Interviewer: This site on endoribonuclease YbeY from Burkholderiales sets an aromatic patch beside an acidic loop, so a binder faces both oily rings and negative charge. The target sequence is MSQPDLSLSLQFADPRHKAVLPRHKVMRWMRAALELPGEMTVRIVDAEEGRTLNREYRQKDYATNVLTFDYTHEPVVAADLVICAEVVEREAREMGVDLTAHYAHMLVHGTLHAQGYDHEEDDEAECMEARETEILLALGFPDPYKK

The starting minibinder is SREEEIRRVEKEIAELMPLVRPARQRVNLVIALMYASKSEKEKAELRKILAKEEAEHEALRKQLRAKKAELARLKS

Computed backbone of the complex, before any changes:
């Protein structure tokens, strides 16, 4: 079964990691997580924009790694992902994981959220993490939850 | 009886469960519409709707978790 089509707008408000996020790789990683065709925007932002958005839309006064704004789940997955470059960089450093691998994880994670996966309950988190791991291993990345 | 209590709680969970995902989706949609909006007036109106939808979703989540905990205790 071929992977669903993706219409992607990739925006670098913060360009620091543009070299590890070529459009064709971002497309490949997100398509691996899609179950239906996608119409998505990915916006890479700095810490100030990330903090402002998280405060305004999630009532949390800190920058987080990925914010998902999902408009439809069917027949097309329509969503915007906002990824904070500084947070992803810090997390990769603290966890001792490759920056490219951490970005792939964030994009797969955000794409699953855009389709309605959730982490609010332990069983939902286990299901989503299992799906993330399956996708990332198939893409050739290490298990993101293995220590 | 204890078995009657288990059946009652299972029925209550079955009635609540299908309401949680639509409530979550309504919250997420209002947030997404606020993000996509270019009008501060529209965002202000959506914020009022968001507060109501968030309260409804949170109440359902709390009620469901309480019923699942009650069921676990009855079955232990």
């Amino acid at each position: 079964m071929s992977q669903p089509d993706l219409s992607l707008s990739l925006q670098f408000a913060d360009p620091r990691h543009k070299a590890v996020l070529p459009r064709h790789k971002v497309m490949r990683w997100m398509r691996a997580a899609l179950e239906l065709p996608g119409e998505m925007t990915v916006r890479i932002v700095d810490a100030e924009e990330g903090r402002t958005l998280n405060r305004e839309y999630r009532q949390k006064d800190y920058a987080t790694n990925v914010l998902t704004f999902d408009y439809t789940h069917e027949p097309v997955v329509a969503a915007d992902l906002v990824i904070c470059a500084e947070v992803v960089e810090r997390e990769a450093r603290e966890m001792g994981v490759d920056l490219t691998a951490h970005y792939a994880h964030m994009l797969v994670h955000g794409t699953l959220h855009a389709q309605g996966y959730d982490h609010e309950e332990d069983d939902e988190a286990e299901c989503m993490e299992a799906r993330e791991t399956e996708i990332l291993l198939a893409l050739g990345f290490p298990d993101p939850y293995k220590k | 009886s204890r078995e009657e209590e288990i059946r009652r709680v299972e029925k209550e969970i079955a009635e609540l469960m299908p309401l949680v995902r639509p409530a979550r989706q309504r919250v997420n949609l209002v947030i997404a519409l606020m993000y996509a909006s270019k009008s501060e007036k529209e965002k202000a109106e959506l914020r009022k709707i968001l507060a109501k939808e968030e309260a409804e979703h949170e109440a359902l989540r709390k009620q469901l978790r309480a019923k699942k905990a009650e069921l676990a205790r009855l079955k232990s």

How do they meet?

Designer: The binder's first helix lays L29, I31, A32, M34, Y35 and A36 across target Y57, F69 and Y71. Binder R24, with R61 and R65 on the second helix, faces the target's acidic stretch from D118 to E124. Every structure and binding change here is computed, not measured.

Interviewer: The first step changes the binder by R24N and H57R. What happens?

Designer: The pair is predicted to be helpful and enters the parent sequence. N24 trades a salt bridge with target D118 for hydrogen bonds to E124 and the G116 backbone. R57, on the second helix, only grazes the acidic loop, while binder R21 gains contacts with target E35 and Y117. Neither change can be credited alone.

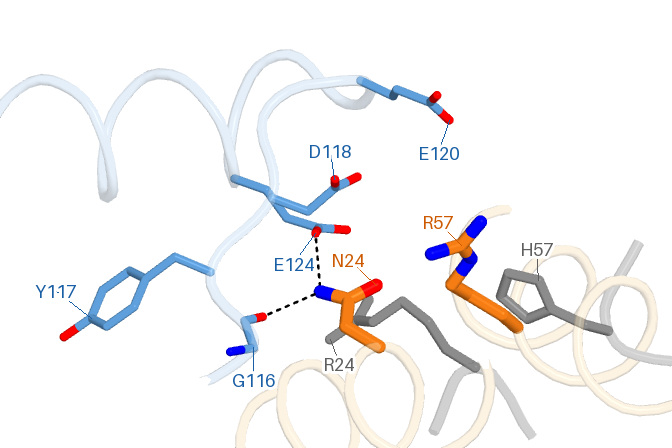
R24N and H57R near target G116, D118, E120 and E124, with old side chains gray, new ones orange and target residues blue. The close-ups each come from a single predicted structure, whose polar contacts are dashed; a bond that most other predictions lack is treated as absent in the text.

Interviewer: What about Q25N with L29R?

Designer: A large predicted loss, so the parent stays. N25 still reaches target H73, but R29 hardly meets the Y71 ring that leucine rested against. Putting charge at that hydrophobic contact may be costly.

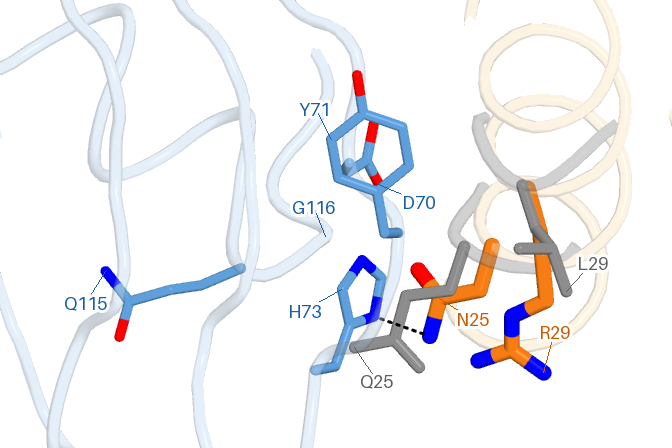
Q25N and L29R near target D70, Y71 and H73.

Interviewer: And R57K alone?

Designer: It is predicted to bind more weakly and is set aside. Lysine forms a salt bridge with target E120, but binder V20 and R21 lose contacts elsewhere, which may outweigh the new charge pair.

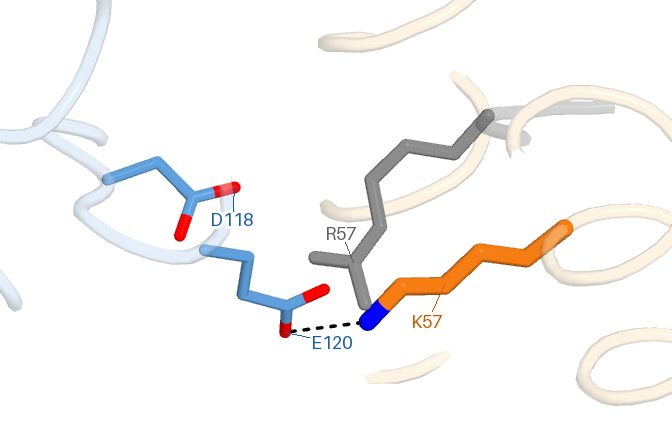
R57K beside target D118 and E120.

Interviewer: How do M17R, M34I and Y35M fare?

Designer: They are predicted to diminish binding sharply. R17 pairs with target D123, but I34 lets go of target Y57, and M35 lacks tyrosine's contact with L53. Thinner coverage of the hydrophobic patch is a plausible cause.

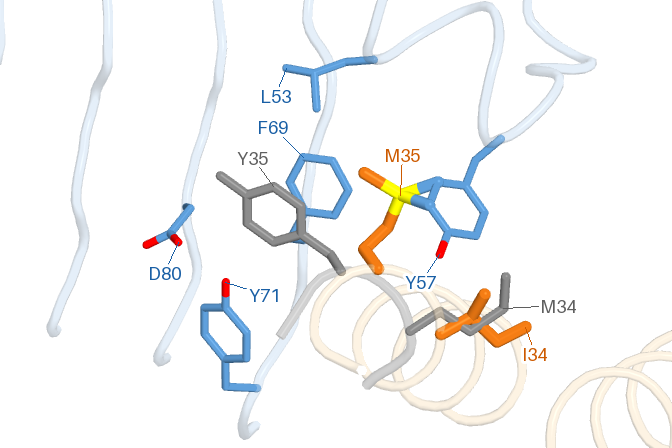
Y35M and M34I near target L53, Y57 and F69.

Interviewer: What comes of R21Y and R61K?

Designer: A predicted loss. Y21 gives up arginine's salt bridge to target E35 and hydrogen bonds to Q115 and Y117. Binder R61 bridged target D118, E120 and E124, whereas lysine keeps only E120, perhaps because its smaller charged tip spans less.

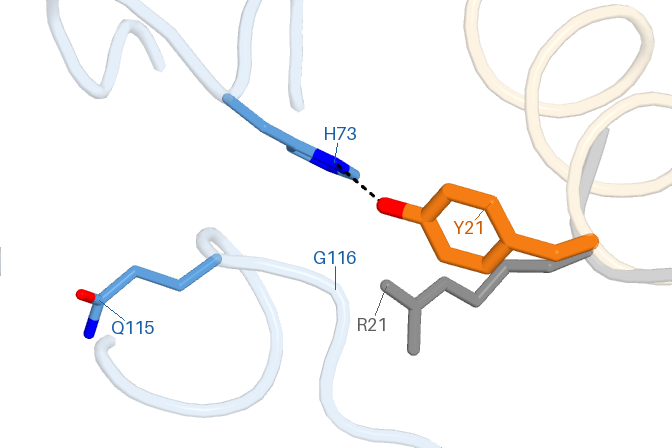
R21Y near target H73, Q115 and G116, with the old binder laid onto the new pose.

Interviewer: And L29I with K68R?

Designer: These are predicted to be very harmful. In the parent, L29 lies against target Y71 and K68 pairs with target D123. The variant cannot be placed reliably, so contacts cannot explain why such conservative swaps cost so much.

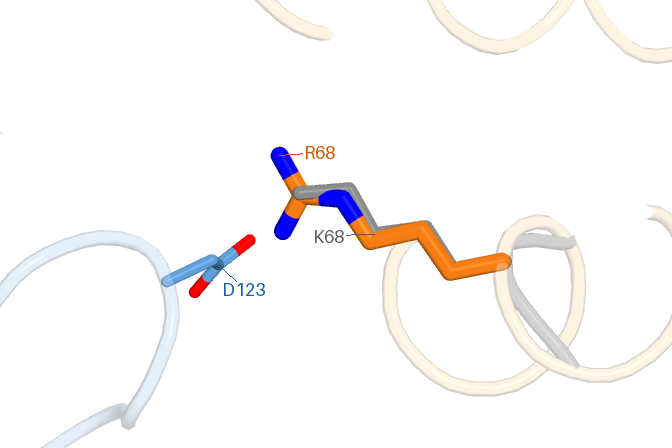
K68R near target D123, with the variant laid onto the parent's pose.

Interviewer: Next, N24R, R61E and R65K?

Designer: Binding is predicted to be far weaker, with no dependable arrangement of the complex. Binder R61 and R65 had paired with the target's acidic stretch. Glutamate at 61 would probably be repelled there, though its effect is not isolated.

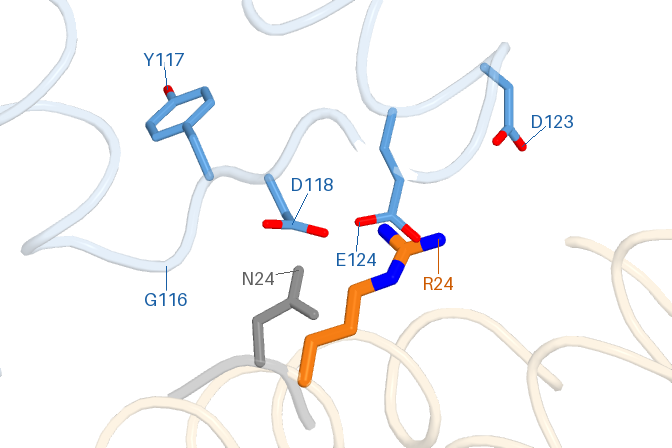
N24R near target G116, D118 and E124, overlaid on the parent's pose.

Interviewer: What do N24R, Q25R and R57K do?

Designer: They are predicted to boost binding, and this becomes the parent sequence. The binder shifts, and R24 exchanges asparagine's hydrogen bonds for salt bridges to target D118, E120 and E124. R25 keeps glutamine's contact with target H73, pairs with D70 and hydrogen bonds to the D70 and Y71 backbone. K57 pairs with target E120. Since R57K alone was a predicted loss, either its value depends on its neighbours or the other changes outweigh it.

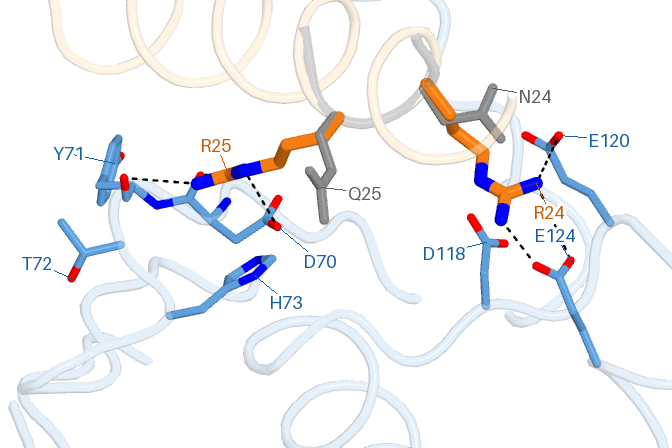
N24R and Q25R near target D70, Y71, H73, D118, E120 and E124, with the old binder laid onto the new pose.

Interviewer: How about A32K and Y35F?

Designer: A steep predicted loss, leaving the binder's placement uncertain. Small A32 sat against target F69 and Y71, where lysine may not fit. Phenylalanine also removes the hydroxyl from Y35, a residue that touched target L53, Y57, F69 and D80.

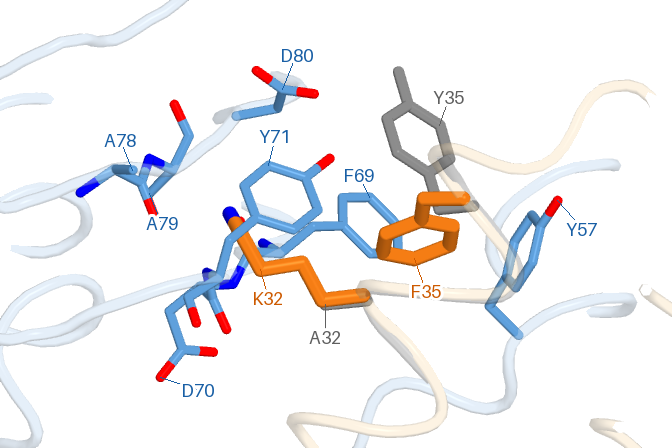
Y35F and A32K near target Y57, F69, Y71 and D80, overlaid on the parent's pose.

Interviewer: And R24F, R25P and L33F?

Designer: That variant is predicted to bind much more weakly, and no convincing complex emerges. It removes the arginines that paired with target D70 and the acidic loop, and proline may distort the helix. Binder L33 had no stable contact to lose.

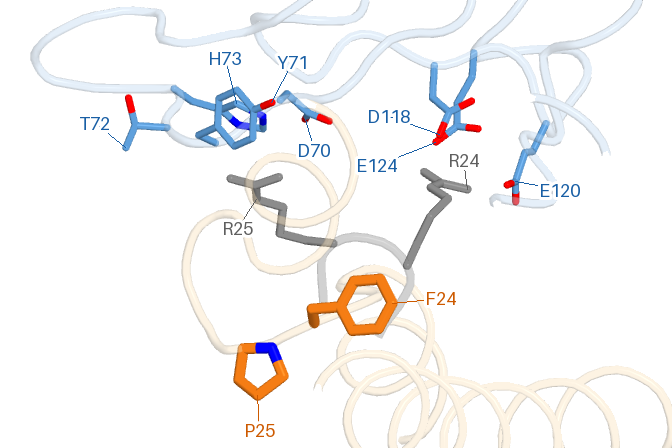
R24F and R25P near target D70, H73, D118 and E120, overlaid on the parent's pose.

Interviewer: What follows from R25M, N28L and R47F?

Designer: They are predicted to be strongly harmful, again without a trustworthy placement. Binder N28 and R47 only brushed the target, so suspicion falls on methionine, which cannot replace R25's polar bonds to target D70 and Y71. The other changes may contribute too.

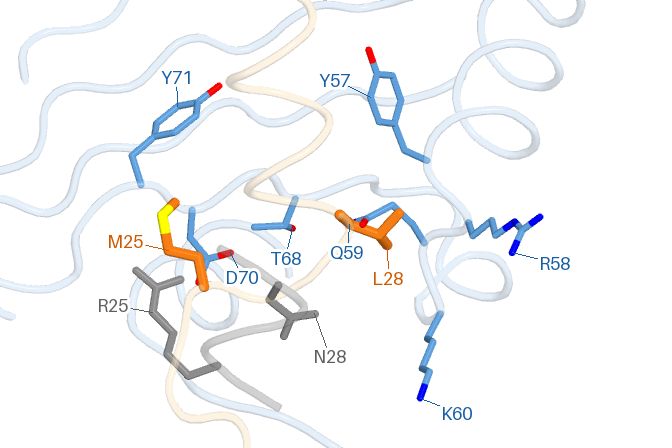
N28L and R25M near target Q59, D70 and Y71, overlaid on the parent's pose.

Interviewer: Then R21Y with K57H?

Designer: The pair is predicted to diminish binding. Binder R21 and K57 formed salt bridges with target E124 and E120 respectively, and their largely neutral replacements only skim those residues. Losing charge complementarity is the likely cost.

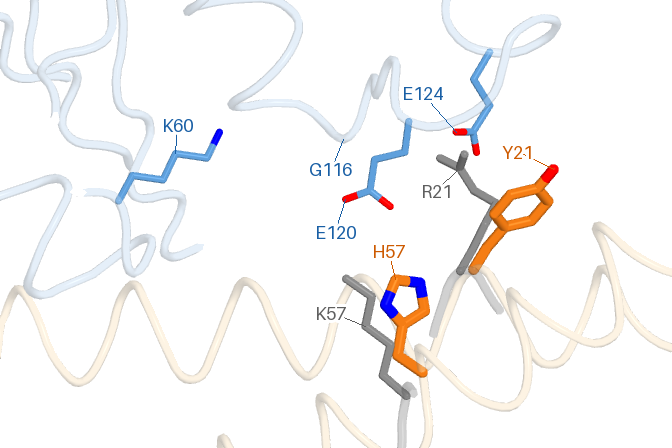
R21Y and K57H near target E120 and E124.

Interviewer: What of R25I and N28Q?

Designer: The predicted loss is large. I25 still leans on target H73 but loses the bonds to D70 and Y71, and binder R24 slips away from target E120. Q28 makes only glancing contacts. Hydrophobic contact alone seems insufficient at position 25.

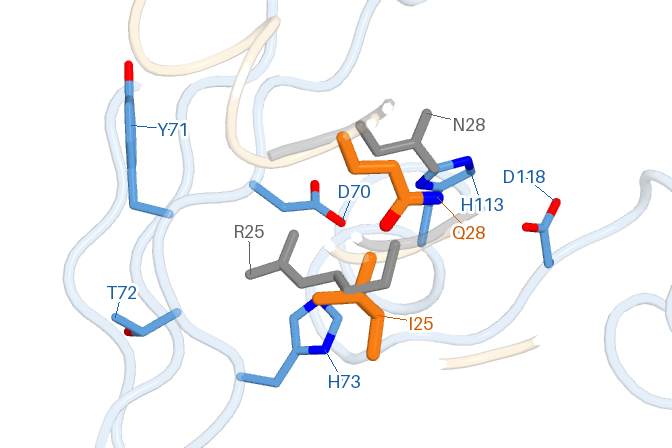
R25I and N28Q near target D70, Y71, H73 and H113.

Interviewer: And R21D, R24K and K43Q?

Designer: Together they are predicted to be harmful. K24 preserves arginine's salt bridges, though not its close packing. D21 brings negative charge near target E124, and Q43 loses a hydrogen bond to target Y57. Any of these could matter.

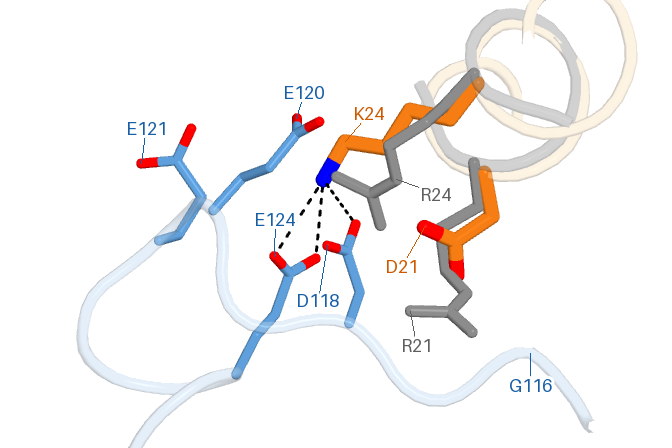
R24K and R21D near target D118, E120 and E124.

Interviewer: How does R24N with M34F turn out?

Designer: It is predicted to bind far more weakly. F34 touches target Y57 as methionine did, while N24 replaces the salt bridges with a hydrogen bond to target D118. Asparagine was part of a predicted gain in the first step, but arginine then paired only with D118, so there may be more to lose now.

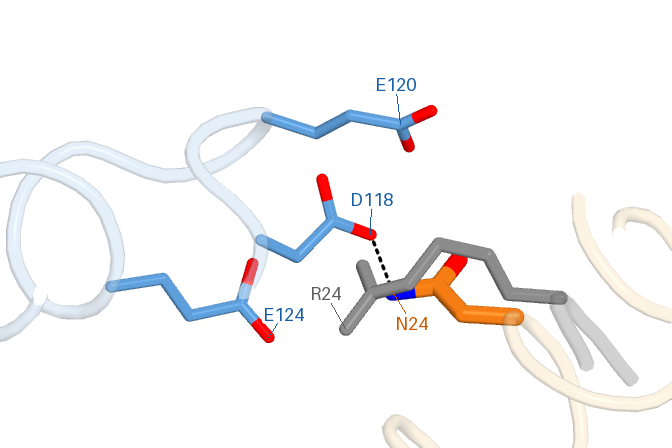
R24N near target D118, E120 and E124.

Interviewer: And P18V alone?

Designer: It is predicted to bind more tightly and becomes the parent sequence. Neither residue makes lasting contact with the target, but binder R61 now settles against target E120, and binder L64 and K68 engage E121. Valine restores a backbone hydrogen bond donor, so a more regular first helix may position the second better.

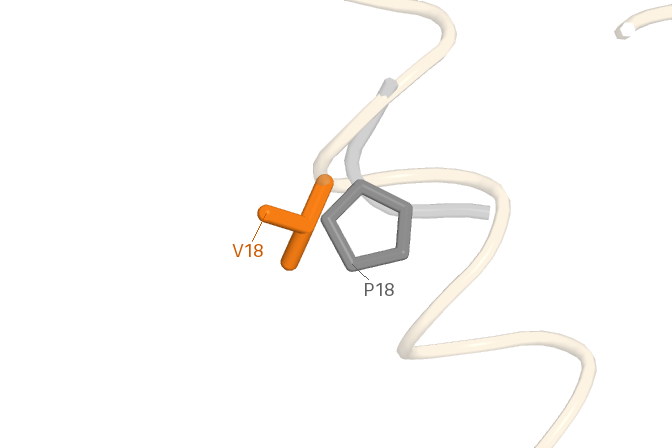
P18V, with no target residue close enough to be drawn.

Interviewer: What about Y35E, E54R and R61N?

Designer: A large predicted loss, with no reliable bound structure. Glutamate puts charge where Y35 covered the aromatic patch, and asparagine cannot make R61's salt bridges to target E120 and E121. Either could be responsible, while binder E54 had no consistent contact.

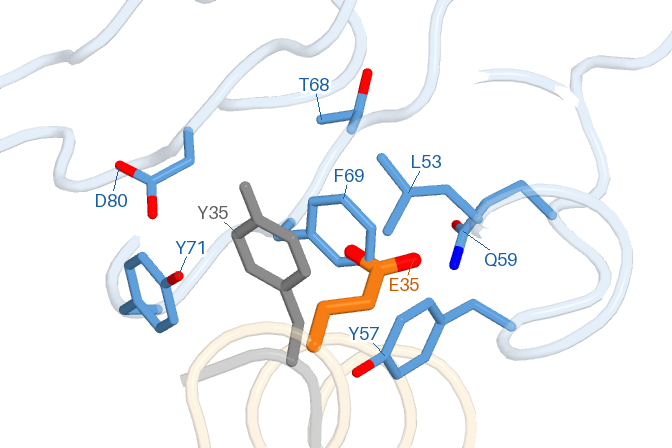
Y35E near target L53, Y57, F69 and D80, overlaid on the parent's pose.

Interviewer: And M34F, E54Y and R61G?

Designer: These are predicted to diminish binding greatly, and the binder's position is unresolved. Glycine removes the side chain that held target E120 and E121 and may loosen the helix. M34F, beside target Y57, has now appeared in two large predicted losses, though never alone.

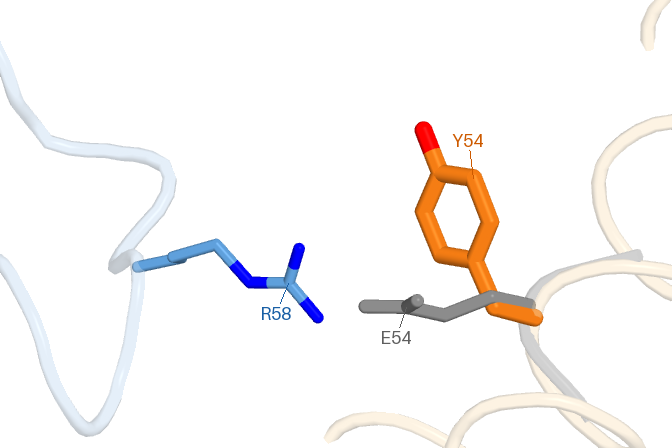
E54Y near target R58, overlaid on the parent's pose.

Interviewer: Which design comes out best?

Designer: The one carrying P18V, Q25R and H57K relative to the start, with position 24 back at arginine. It is predicted to bind far more tightly than the starting design, through a confidently modelled interface. Its sequence is SREEEIRRVEKEIAELMVLVRPARRRVNLVIALMYASKSEKEKAELRKILAKEEAEKEALRKQLRAKKAELARLKS

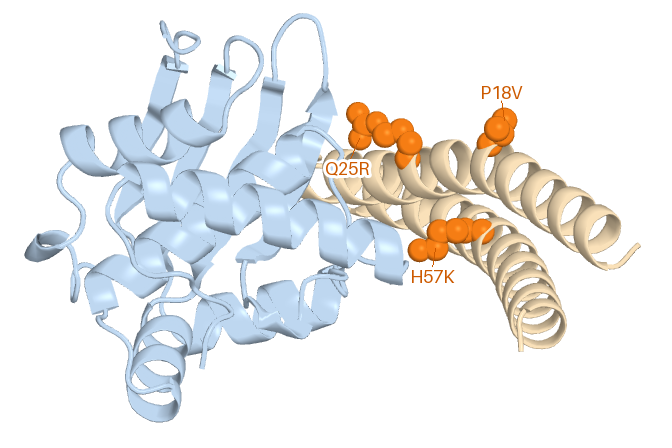
The whole final complex, with the target pale blue, the binder pale orange and side chains that differ from the start as orange spheres.

Interviewer: So what does this target want from a binder?

Designer: The predictions favor an uncharged, largely hydrophobic face over target Y57, F69 and Y71: binder L29, I31 and M34, small alanines at 32 and 36, and tyrosine at 35. Beside it they favor long, positive side chains, with binder R25 reaching target D70 and the neighbouring backbone, and binder R24, K57, R61 and K68 meeting the acidic stretch. Away from the interface, they prefer valine to proline at binder position 18.

They disfavor charge on the hydrophobic face, acidic residues opposite the acidic stretch, and replacing the final design's arginines at 24, 25 or 61. Most of those changes came in groups, so the overall pattern is better supported than any single position's share.